# Nanobody variants against a Tigriopus californicus HMG box protein

The nanobody covers a mostly helical surface of the HMG box domain-containing protein from Tigriopus californicus, where tyrosines and aliphatic side chains lie among charged ones, along with a short piece of loop. All structures and binding changes here are computed predictions, not observations.

Target sequence: MRDPETLKREILSREPVEPARSPKQLFITDWLLKHKKKKLPDAKLAWKALDRKDKKSWAEKLEPQRQKYIEAYTVFVRALDKEELELYTELKAKRDQEEEAKRANESSDSEDSESSSESDSDSESESD

Starting nanobody: EVQLVESGGGLVQAGGSLRLSCAASGSTISDNLRRWYRQAPGKQRELVASIFTGETMKYVDSVKGRFTISRDNAENTLYLQMNSLKPEDTAVYYCWDFSAIPGKFTYWGQGTQVTVSS

Co-folded model of the target and the binder:
């Protein structure tokens, strides 16, 4: 009934902003804001130089942001009518599929260095 | 992290019934959109049933009138009541959840086997 492209733009304009996906990403974003003449590789080195306690503190900083996002996102999704929800769900399922493919390509670069224990393995359909 | 755990599968005679459960843990939007899918050997995974906010339900034609999707939001649990089971319903059944976790919006369970003998 409604034009799908117009509806898509209206839905996405109401979407809450995602917080950082990891403590590392949160740190990098904050670090680059404080070091405006530095670049991404410098921020990554600064992250690697943090000890375990400091890395844990960044995880603790991220948690309330995740909670606020989940609350806002819940309100946003509940406000969608049936037609909007079906369209939005398809868009997000497609995005997840694209992100999964992107991670598969990048993960061979040893970017995924956390504990090495299993954060990935539950997402693998094939045995690893 | 969202985890979905299916249970209730098994072996049943044609004409019989099973009730599948899917317990969700972690941060989920459990009253939003949840689905059951199934995958028979050698076939692609197919949608079986959906339940939306406001308890609107949709079913694939082959299960209409036989299967009922429902949920208990207080227990974060999704159900599939399967009646009048047929051998062609034999498959691994997966629950699916639309959850707002940064970086990923959709989640799958590990699956539960349903086998309907003739």
């Amino acid at each position: 009934m409604r034009d799908p492209e117009t509806l898509k733009r209206e839905i996405l304009s109401r979407e809450p902003v995602e917080p950082a996906r990891s403590p590392k990403q949160l740190f990098i974003t904050d670090w680059l804001l404080k070091h405006k003449k530095k670049k991404l590789p410098d921020a990554k080195l600064a992250w690697k130089a943090l000890d375990r306690k400091d890395k844990k503190s960044w995880a603790e900083k991220l948690e309330p942001q995740r909670q606020k996002y989940i609350e806002a996102y819940t309100v946003f999704v509940r406000a969608l009518d049936k037609e909007e929800l079906e369209l939005y769900t398809e868009l997000k399922a497609k995005r997840d599929q694209e992100e999964e493919a992107k991670r598969a390509n990048e993960s061979s670069d040893s970017e995924d260095s956390e504990s090495s224990s299993e954060s990935d393995s539950d997402s693998e359909s094939e045995s690893d | 992290e969202v985890q979905l755990v299916e249970s209730g599968g098994g072996l049943v005679q044609a004409g019989g019934s099973l009730r599948l459960s899917c317990a969700a843990s972690g941060s989920t939007i459990s009253d939003n959109l949840r689905r059951w899918y199934r995958q028979a050997p050698g076939k692609q995974r197919e949608l079986v049933a959906s339940i939306f906010t406001g308890e609107t339900m949709k079913y694939v034609d082959s299960v209409k009138g036989r299967f009922t999707i429902s949920r208990d939001n207080a227990e974060n649990t999704l159900y599939l009541q399967m009646n009048s089971l047929k051998p062609e319903d034999t498959a691994v059944y997966y629950c699916w959840d639309f959850s707002a976790i940064p970086g990923k919006f959709t989640y799958w369970g590990q699956g539960t086997q349903v086998t309907v003998s003739s």

Numbering is sequential along each chain, not by an antibody scheme. Mutated residues always belong to the binder, and the residues they contact belong to the target. Each variant is built on, and compared with, the working design, the best one so far.

Variant 1. Asn32→Gly in CDR1 removes a light contact with target Val77 and Leu85, while Pro102→Arg in CDR3 replaces a ring resting on Pro19 and Tyr69. The variant looks like a worse binder in the prediction. No reliable pose emerges, so the cause is unclear, though both mutations could loosen their loops.

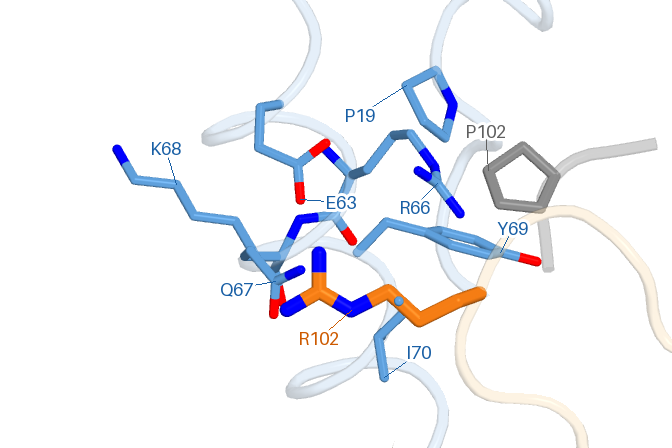
Pro102→Arg laid onto the earlier pose near target Pro19, Arg66 and Tyr69, with the old side chain gray, the new one orange and target residues blue. Here and below, any dashes link polar atoms that lie close in one sampled model; the description keeps to bonds found in a majority of the models.

Variant 2. Pro102→Ser comes with Thr106→Ile, also in CDR3. The threonine lies against target Ala93 and hydrogen-bonds to Asp96 through both backbone and side chain. In this binder, the pair reduces predicted binding. The docking is uncertain, and neither mutation can be singled out.

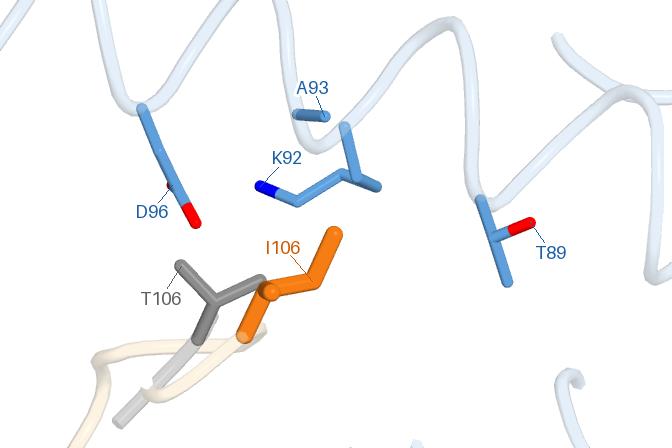
Thr106→Ile beside target Lys92, Ala93 and Asp96.

Variant 3. Pro102→Phe alone puts an aromatic ring where proline meets target Pro19 and Tyr69. Predicted binding is weaker. No dependable pose shows the new contacts, but hydrophobicity alone seems insufficient here; proline's compact shape or backbone restraint may matter.

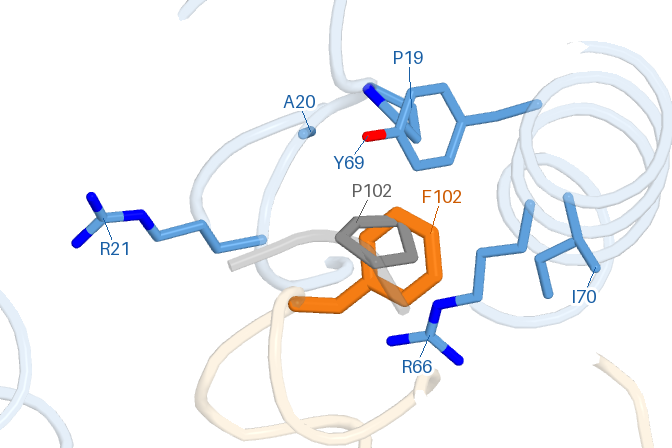
Pro102→Phe near target Pro19, Arg66 and Tyr69.

Variant 4. Phe52→Tyr in CDR2 adds a hydroxyl to a ring lying on target Leu85 and Glu86. It comes with Ile101→Gly, at a position without a lasting contact, and Pro102→Thr. Introducing all three decreases predicted affinity. The binder's placement is unresolved, and added CDR3 flexibility is one possible cause.

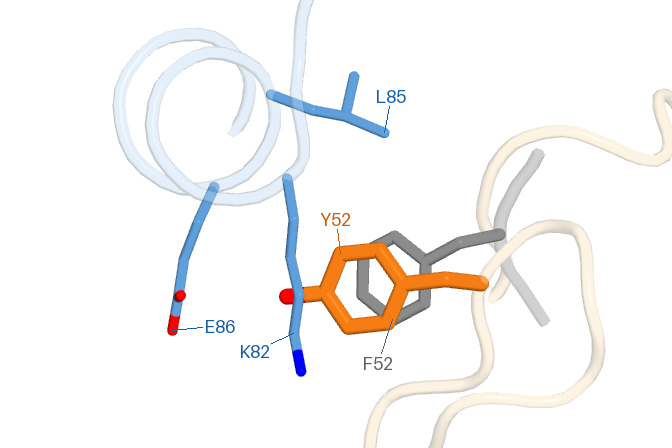
Phe52→Tyr beside target Lys82, Leu85 and Glu86.

Variant 5. Asp31→Tyr, Pro102→Trp and Phe105→Gln change three contact positions. Asp31 forms a salt bridge with target Arg78, and Phe105 lies against Glu18, Tyr73, Lys92 and Arg95, its backbone bonded to Asp96. The binder ends up binding worse in the model. No convincing complex forms, perhaps because a charge pair and a broad aromatic contact go at once.

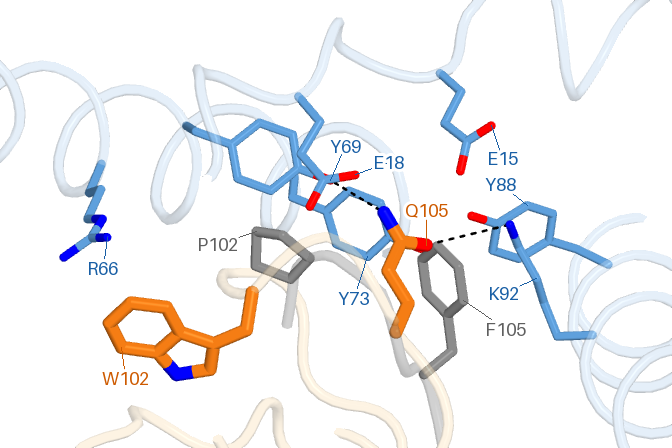
Phe105→Gln and Pro102→Trp among target Glu18, Tyr69, Tyr73 and Lys92.

Variant 6. Lys104→Asn changes a CDR3 residue that only grazes target Asp96 and Glu100. With this mutation, binding would probably be compromised. The pose is too uncertain to read, but a positive charge near two carboxylates may help even without close contact.

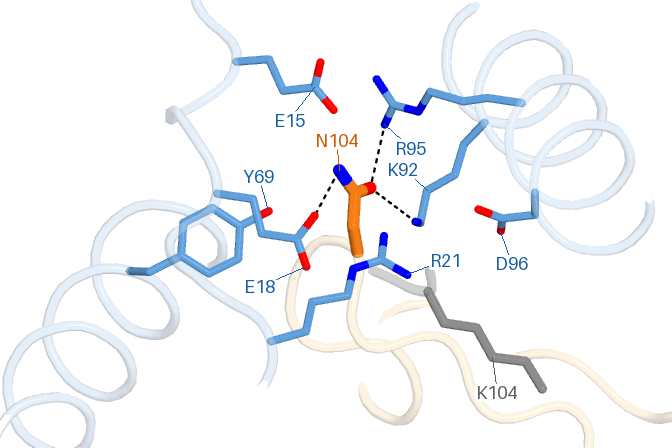
Lys104→Asn with target Glu18, Arg95 and Asp96.

Variant 7. Ile29→Tyr enlarges a CDR1 side chain touching target Thr74, and Phe105→Leu removes the ring beside Tyr73 and Lys92. This variant looks like a poorer binder in the model. No trustworthy pose results; leucine may cover that patch less well, though Tyr29 could equally be responsible.

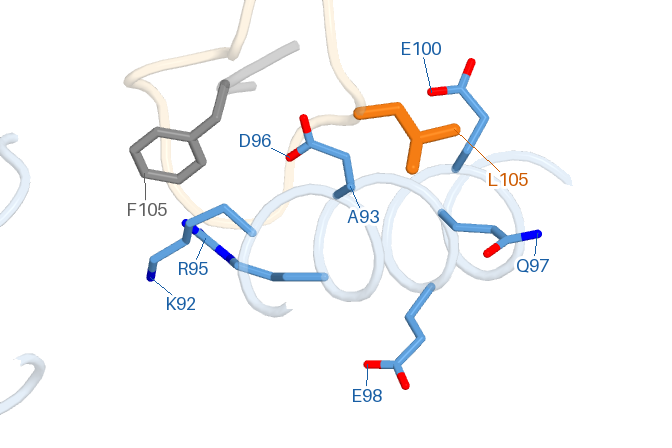
Phe105→Leu laid onto the earlier pose near target Lys92, Arg95 and Asp96.

Variant 8. Pro102→Trp, this time alone, places the largest side chain at the contact with target Pro19 and Tyr69. The mutation reduces computed binding. The binder finds no definite placement, as with phenylalanine, suggesting that a large aromatic is a poor substitute for this proline.

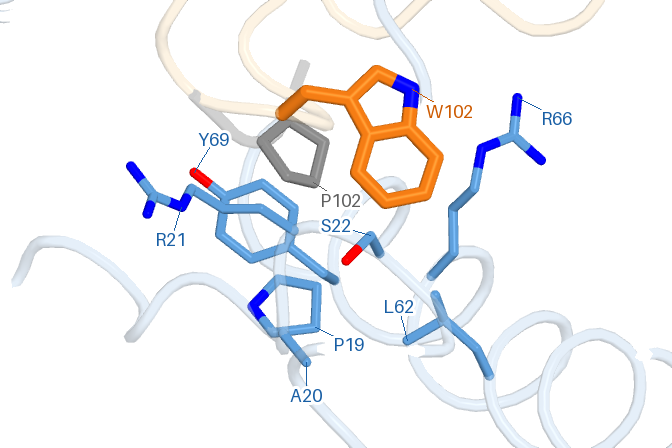
Pro102→Trp near target Pro19, Arg21, Arg66 and Tyr69.

Variant 9. Leu33→Ile moves the branch point of a CDR1 side chain touching target Thr89. Modelled binding afterward is weaker. There is no firm pose to explain it, but since size and polarity hardly change, shape or backbone preference is the likely issue.

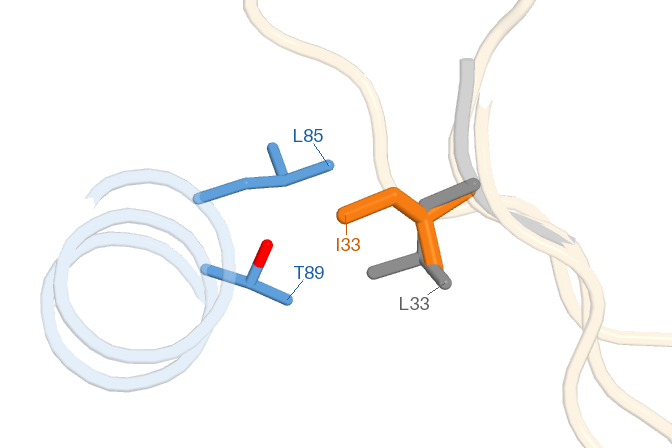
Leu33→Ile laid onto the earlier pose beside target Leu85 and Thr89.

Variant 10. Ala100→Val, Gly103→Ser and Thr106→Ile all enlarge CDR3 residues. Ala100 sits on target Tyr73, Gly103 skims Glu18, Arg21 and Asp96, and Thr106 meets Ala93 and Asp96. Introducing them lowers predicted affinity. The complex is poorly defined, so crowding in the loop is only a guess.

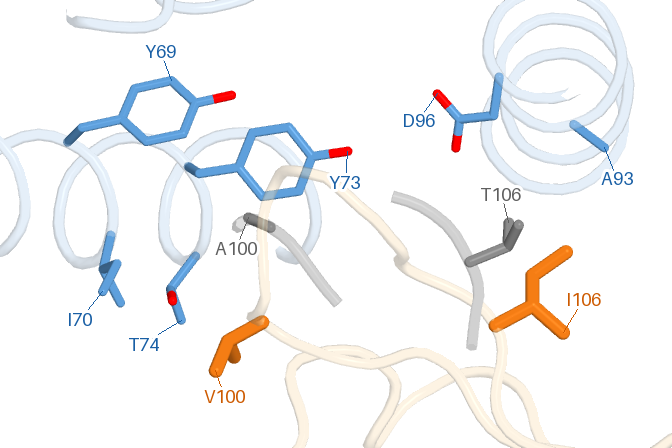
Thr106→Ile and Ala100→Val with target Tyr73, Ala93 and Asp96.

Variant 11. Lys58→Thr in CDR2 is paired with Thr106→Ile. Lys58 forms a salt bridge with target Glu86 but also sits near the like-charged Lys82. The binder ends up binding better in the model, and this becomes the working design. Thr58 only brushes Lys82, while Ile106 keeps the Ala93 contact and the backbone bond to Asp96, losing the side-chain bond. Relief of repulsion may outweigh the lost polar contacts, though neither mutation is tested alone.

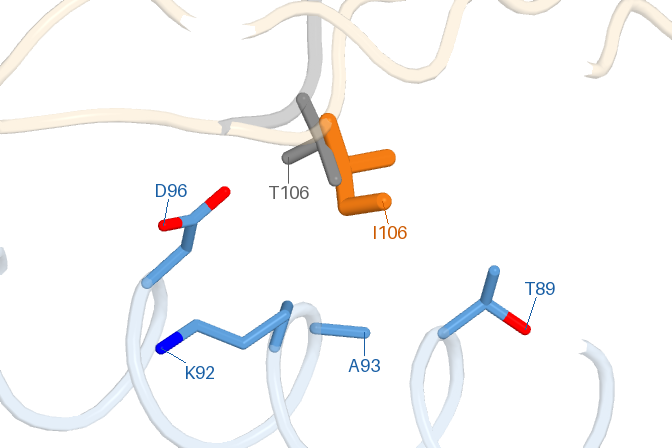
Thr106→Ile beside target Thr89, Lys92, Ala93 and Asp96.

Variant 12. Asn32→His, Leu33→Glu and Gly103→Tyr come together. In the working design, Asn32 grazes target Val77, Leu33 rests on Leu85, and the Gly103 backbone hydrogen-bonds to Glu18. With these mutations, binding would probably be severely compromised. No credible pose remains. A carboxylate against leucine and a bulky ring replacing glycine are both plausible causes.

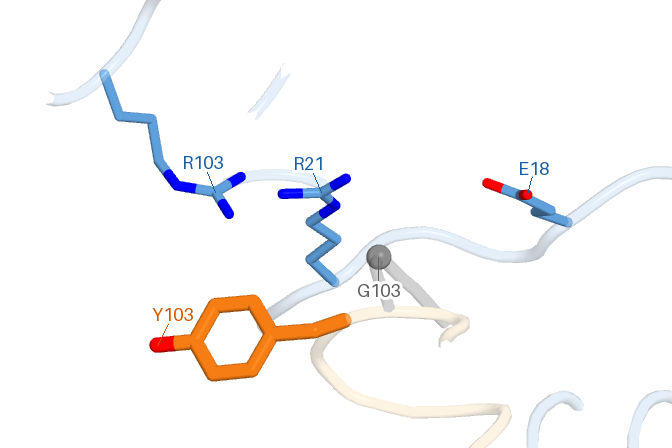
Gly103→Tyr near target Glu18, Arg21 and Arg103.

Variant 13. Thr53→Asp changes a CDR2 residue lying against target Arg78, and Gly103→Pro alters the backbone bonded to Glu18. The variant looks like a worse binder in the prediction. The pose shifts: Asp53 has no lasting partner, Pro103 meets Arg21, and binder Thr56 reaches Lys82. Binder Asp31 loses its bridge to Arg78, while Pro102 and Phe105 leave Pro19 and Glu18. Proline lacks an amide hydrogen, which may explain the missing Glu18 bond.

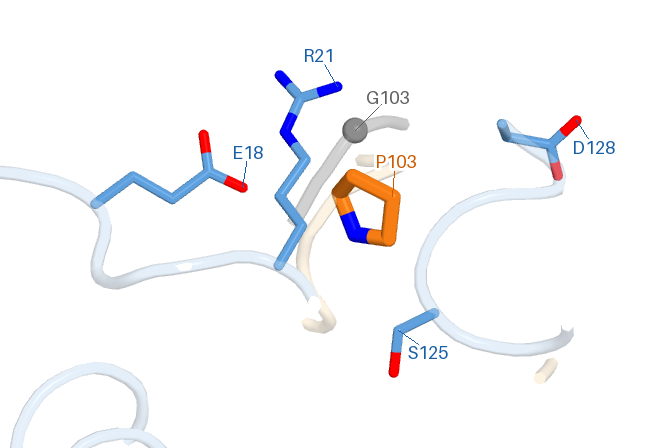
Gly103→Pro near target Glu18 and Arg21.

Variant 14. Ile29→Ser and Asn32→Val change residues that lightly touch target Thr74 and Val77, and Phe105→Tyr adds a hydroxyl to the ring beside Glu18. Together they boost predicted binding, and all three carry forward. Ser29 makes no regular contact, Val32 settles on Val77 and Leu85, and Tyr105 hydrogen-bonds to Glu18 while keeping its other partners. Binder Phe52 gains contact with Glu86 as Thr53 eases off Arg78. The nonpolar packing and the new hydrogen bond may both contribute.

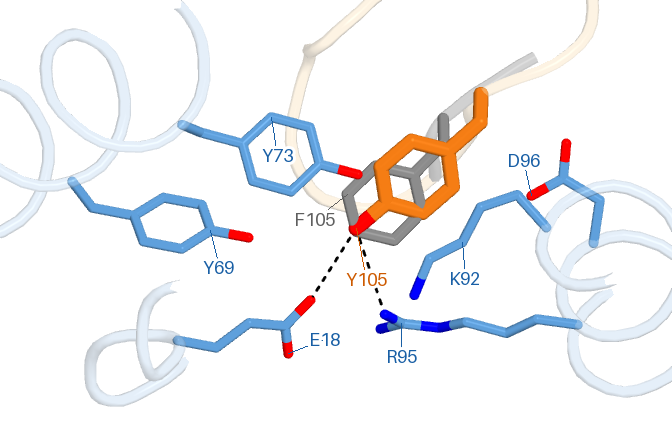
Phe105→Tyr among target Glu18, Tyr73, Lys92 and Asp96.

Variant 15. Thr58→Lys and Tyr105→Phe restore starting residues, at positions grazing target Lys82 and bonded to Glu18 respectively, while Ala100→Val enlarges the contact with Tyr73. Predicted binding is weaker. Lys58 regains its Glu86 bridge and Val100 stays on Tyr73, but Phe105 loses Glu18. This fits a useful role for the tyrosine hydroxyl without isolating it.

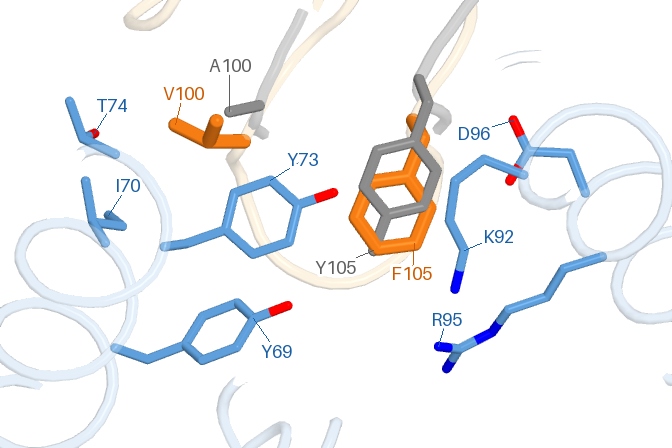
Tyr105→Phe and Ala100→Val near target Tyr69, Tyr73 and Lys92.

Variant 16. Thr53→Asp is combined with Pro102→Leu. Thr53 now skims target Arg78 and Leu85, and Pro102 rests on Tyr69 and Ile70. Introducing the pair decreases predicted affinity. Asp53 again finds no partner, and Leu102 touches Pro19, Arg66 and Tyr69. Binder Val32 trades Leu85 for Arg78, and Phe52 leaves Glu86. Leucine still packs, so the cost may lie in lost loop rigidity or the unpaired charge.

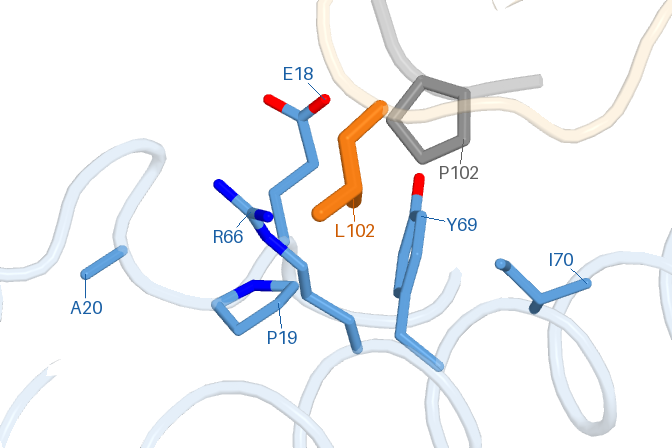
Pro102→Leu beside target Pro19, Arg66, Tyr69 and Ile70.

Variant 17. Val32→Phe alone enlarges the side chain on target Val77 and Leu85. The binder ends up binding better in the model, giving a new working design. Phe32 spans Thr74, Val77 and Arg78. Binder Phe98 picks up Leu85 and Ile106 reaches Lys92, although Phe52 leaves Glu86 and Ala100 leaves Tyr73. The ring probably covers more of the helix face than valine can.

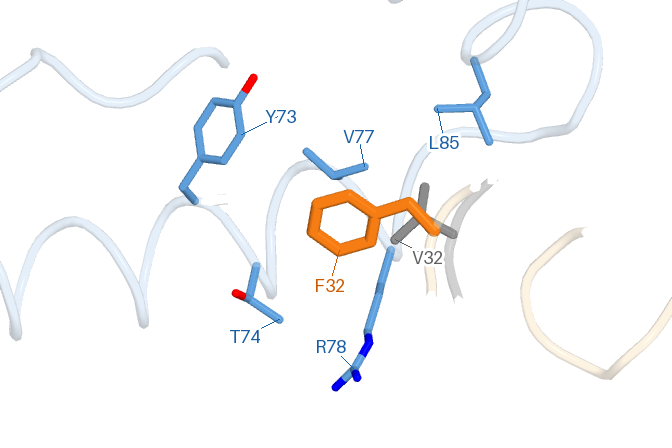
Val32→Phe against target Thr74, Val77 and Arg78.

Variant 18. Phe32→Met replaces that ring, Phe52→Tyr modifies the one on target Lys82 and Leu85, and Ile101→Leu changes a residue grazing Arg66. With all three, binding would probably be greatly compromised. Met32 keeps Thr74 and Val77 but loses Arg78, Tyr52 adds a hydrogen bond to Glu86, and Leu101 brushes Ile70. Binder Phe98, Pro102 and Tyr105 lose Leu85, Arg66 and Tyr69 respectively. One new bond apparently cannot offset this widespread loosening.

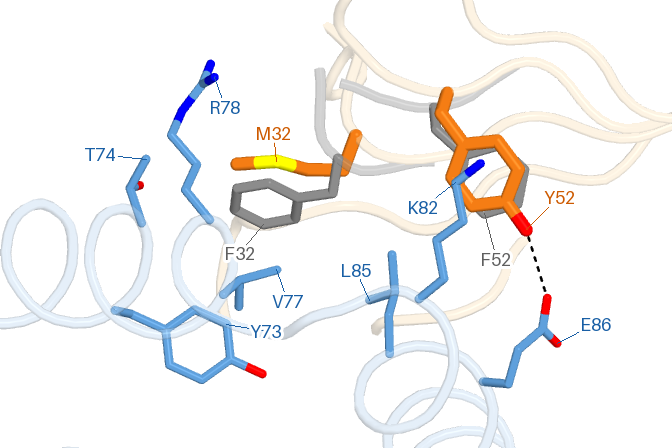
Phe32→Met and Phe52→Tyr along target Thr74, Val77, Arg78, Leu85 and Glu86.

The best design is variant 17, carrying Ile29→Ser, Asn32→Phe, Lys58→Thr, Phe105→Tyr and Thr106→Ile. It is predicted to bind far better than the start, with moderate confidence in the modelled interface.

Final nanobody: EVQLVESGGGLVQAGGSLRLSCAASGSTSSDFLRRWYRQAPGKQRELVASIFTGETMTYVDSVKGRFTISRDNAENTLYLQMNSLKPEDTAVYYCWDFSAIPGKYIYWGQGTQVTVSS

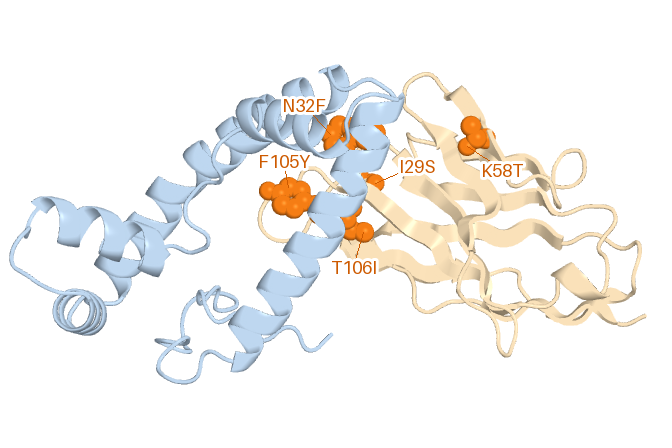
The final complex, with the target pale blue, the binder pale orange and side chains that differ from the start as orange spheres.

For this target, the predictions favor aromatic side chains spread along the helical surface. Binder Phe32 covers target Thr74, Val77 and Arg78, and is the only gain traced to a single mutation. Phe98, never varied, spans Tyr73, Val77, Leu85, Tyr88, Thr89 and Lys92. Tyr105 packs on Tyr73 and Lys92 and hydrogen-bonds to Glu18 and Tyr69. Binder Leu33 and Phe52 cover Leu85, Trp96 covers Thr89, and Pro102 fits against Pro19, Arg66, Tyr69 and Ile70.

Around this core, the favored design pairs binder Asp31, Arg35 and Lys104 with target Arg78, Glu86 and Glu100 respectively. It keeps the backbones of Tyr105 and Ile106 bonded to Asp96, and places a neutral Thr58 near Lys82.

The predictions most clearly disfavor large aromatics at binder position 102, isoleucine at 33 and asparagine at 104. More tentatively, because these mutations come only in combinations, they argue against other replacements of Pro102, any replacement of Gly103, aspartate at 53, tyrosine at 52 and a nonaromatic residue at 105.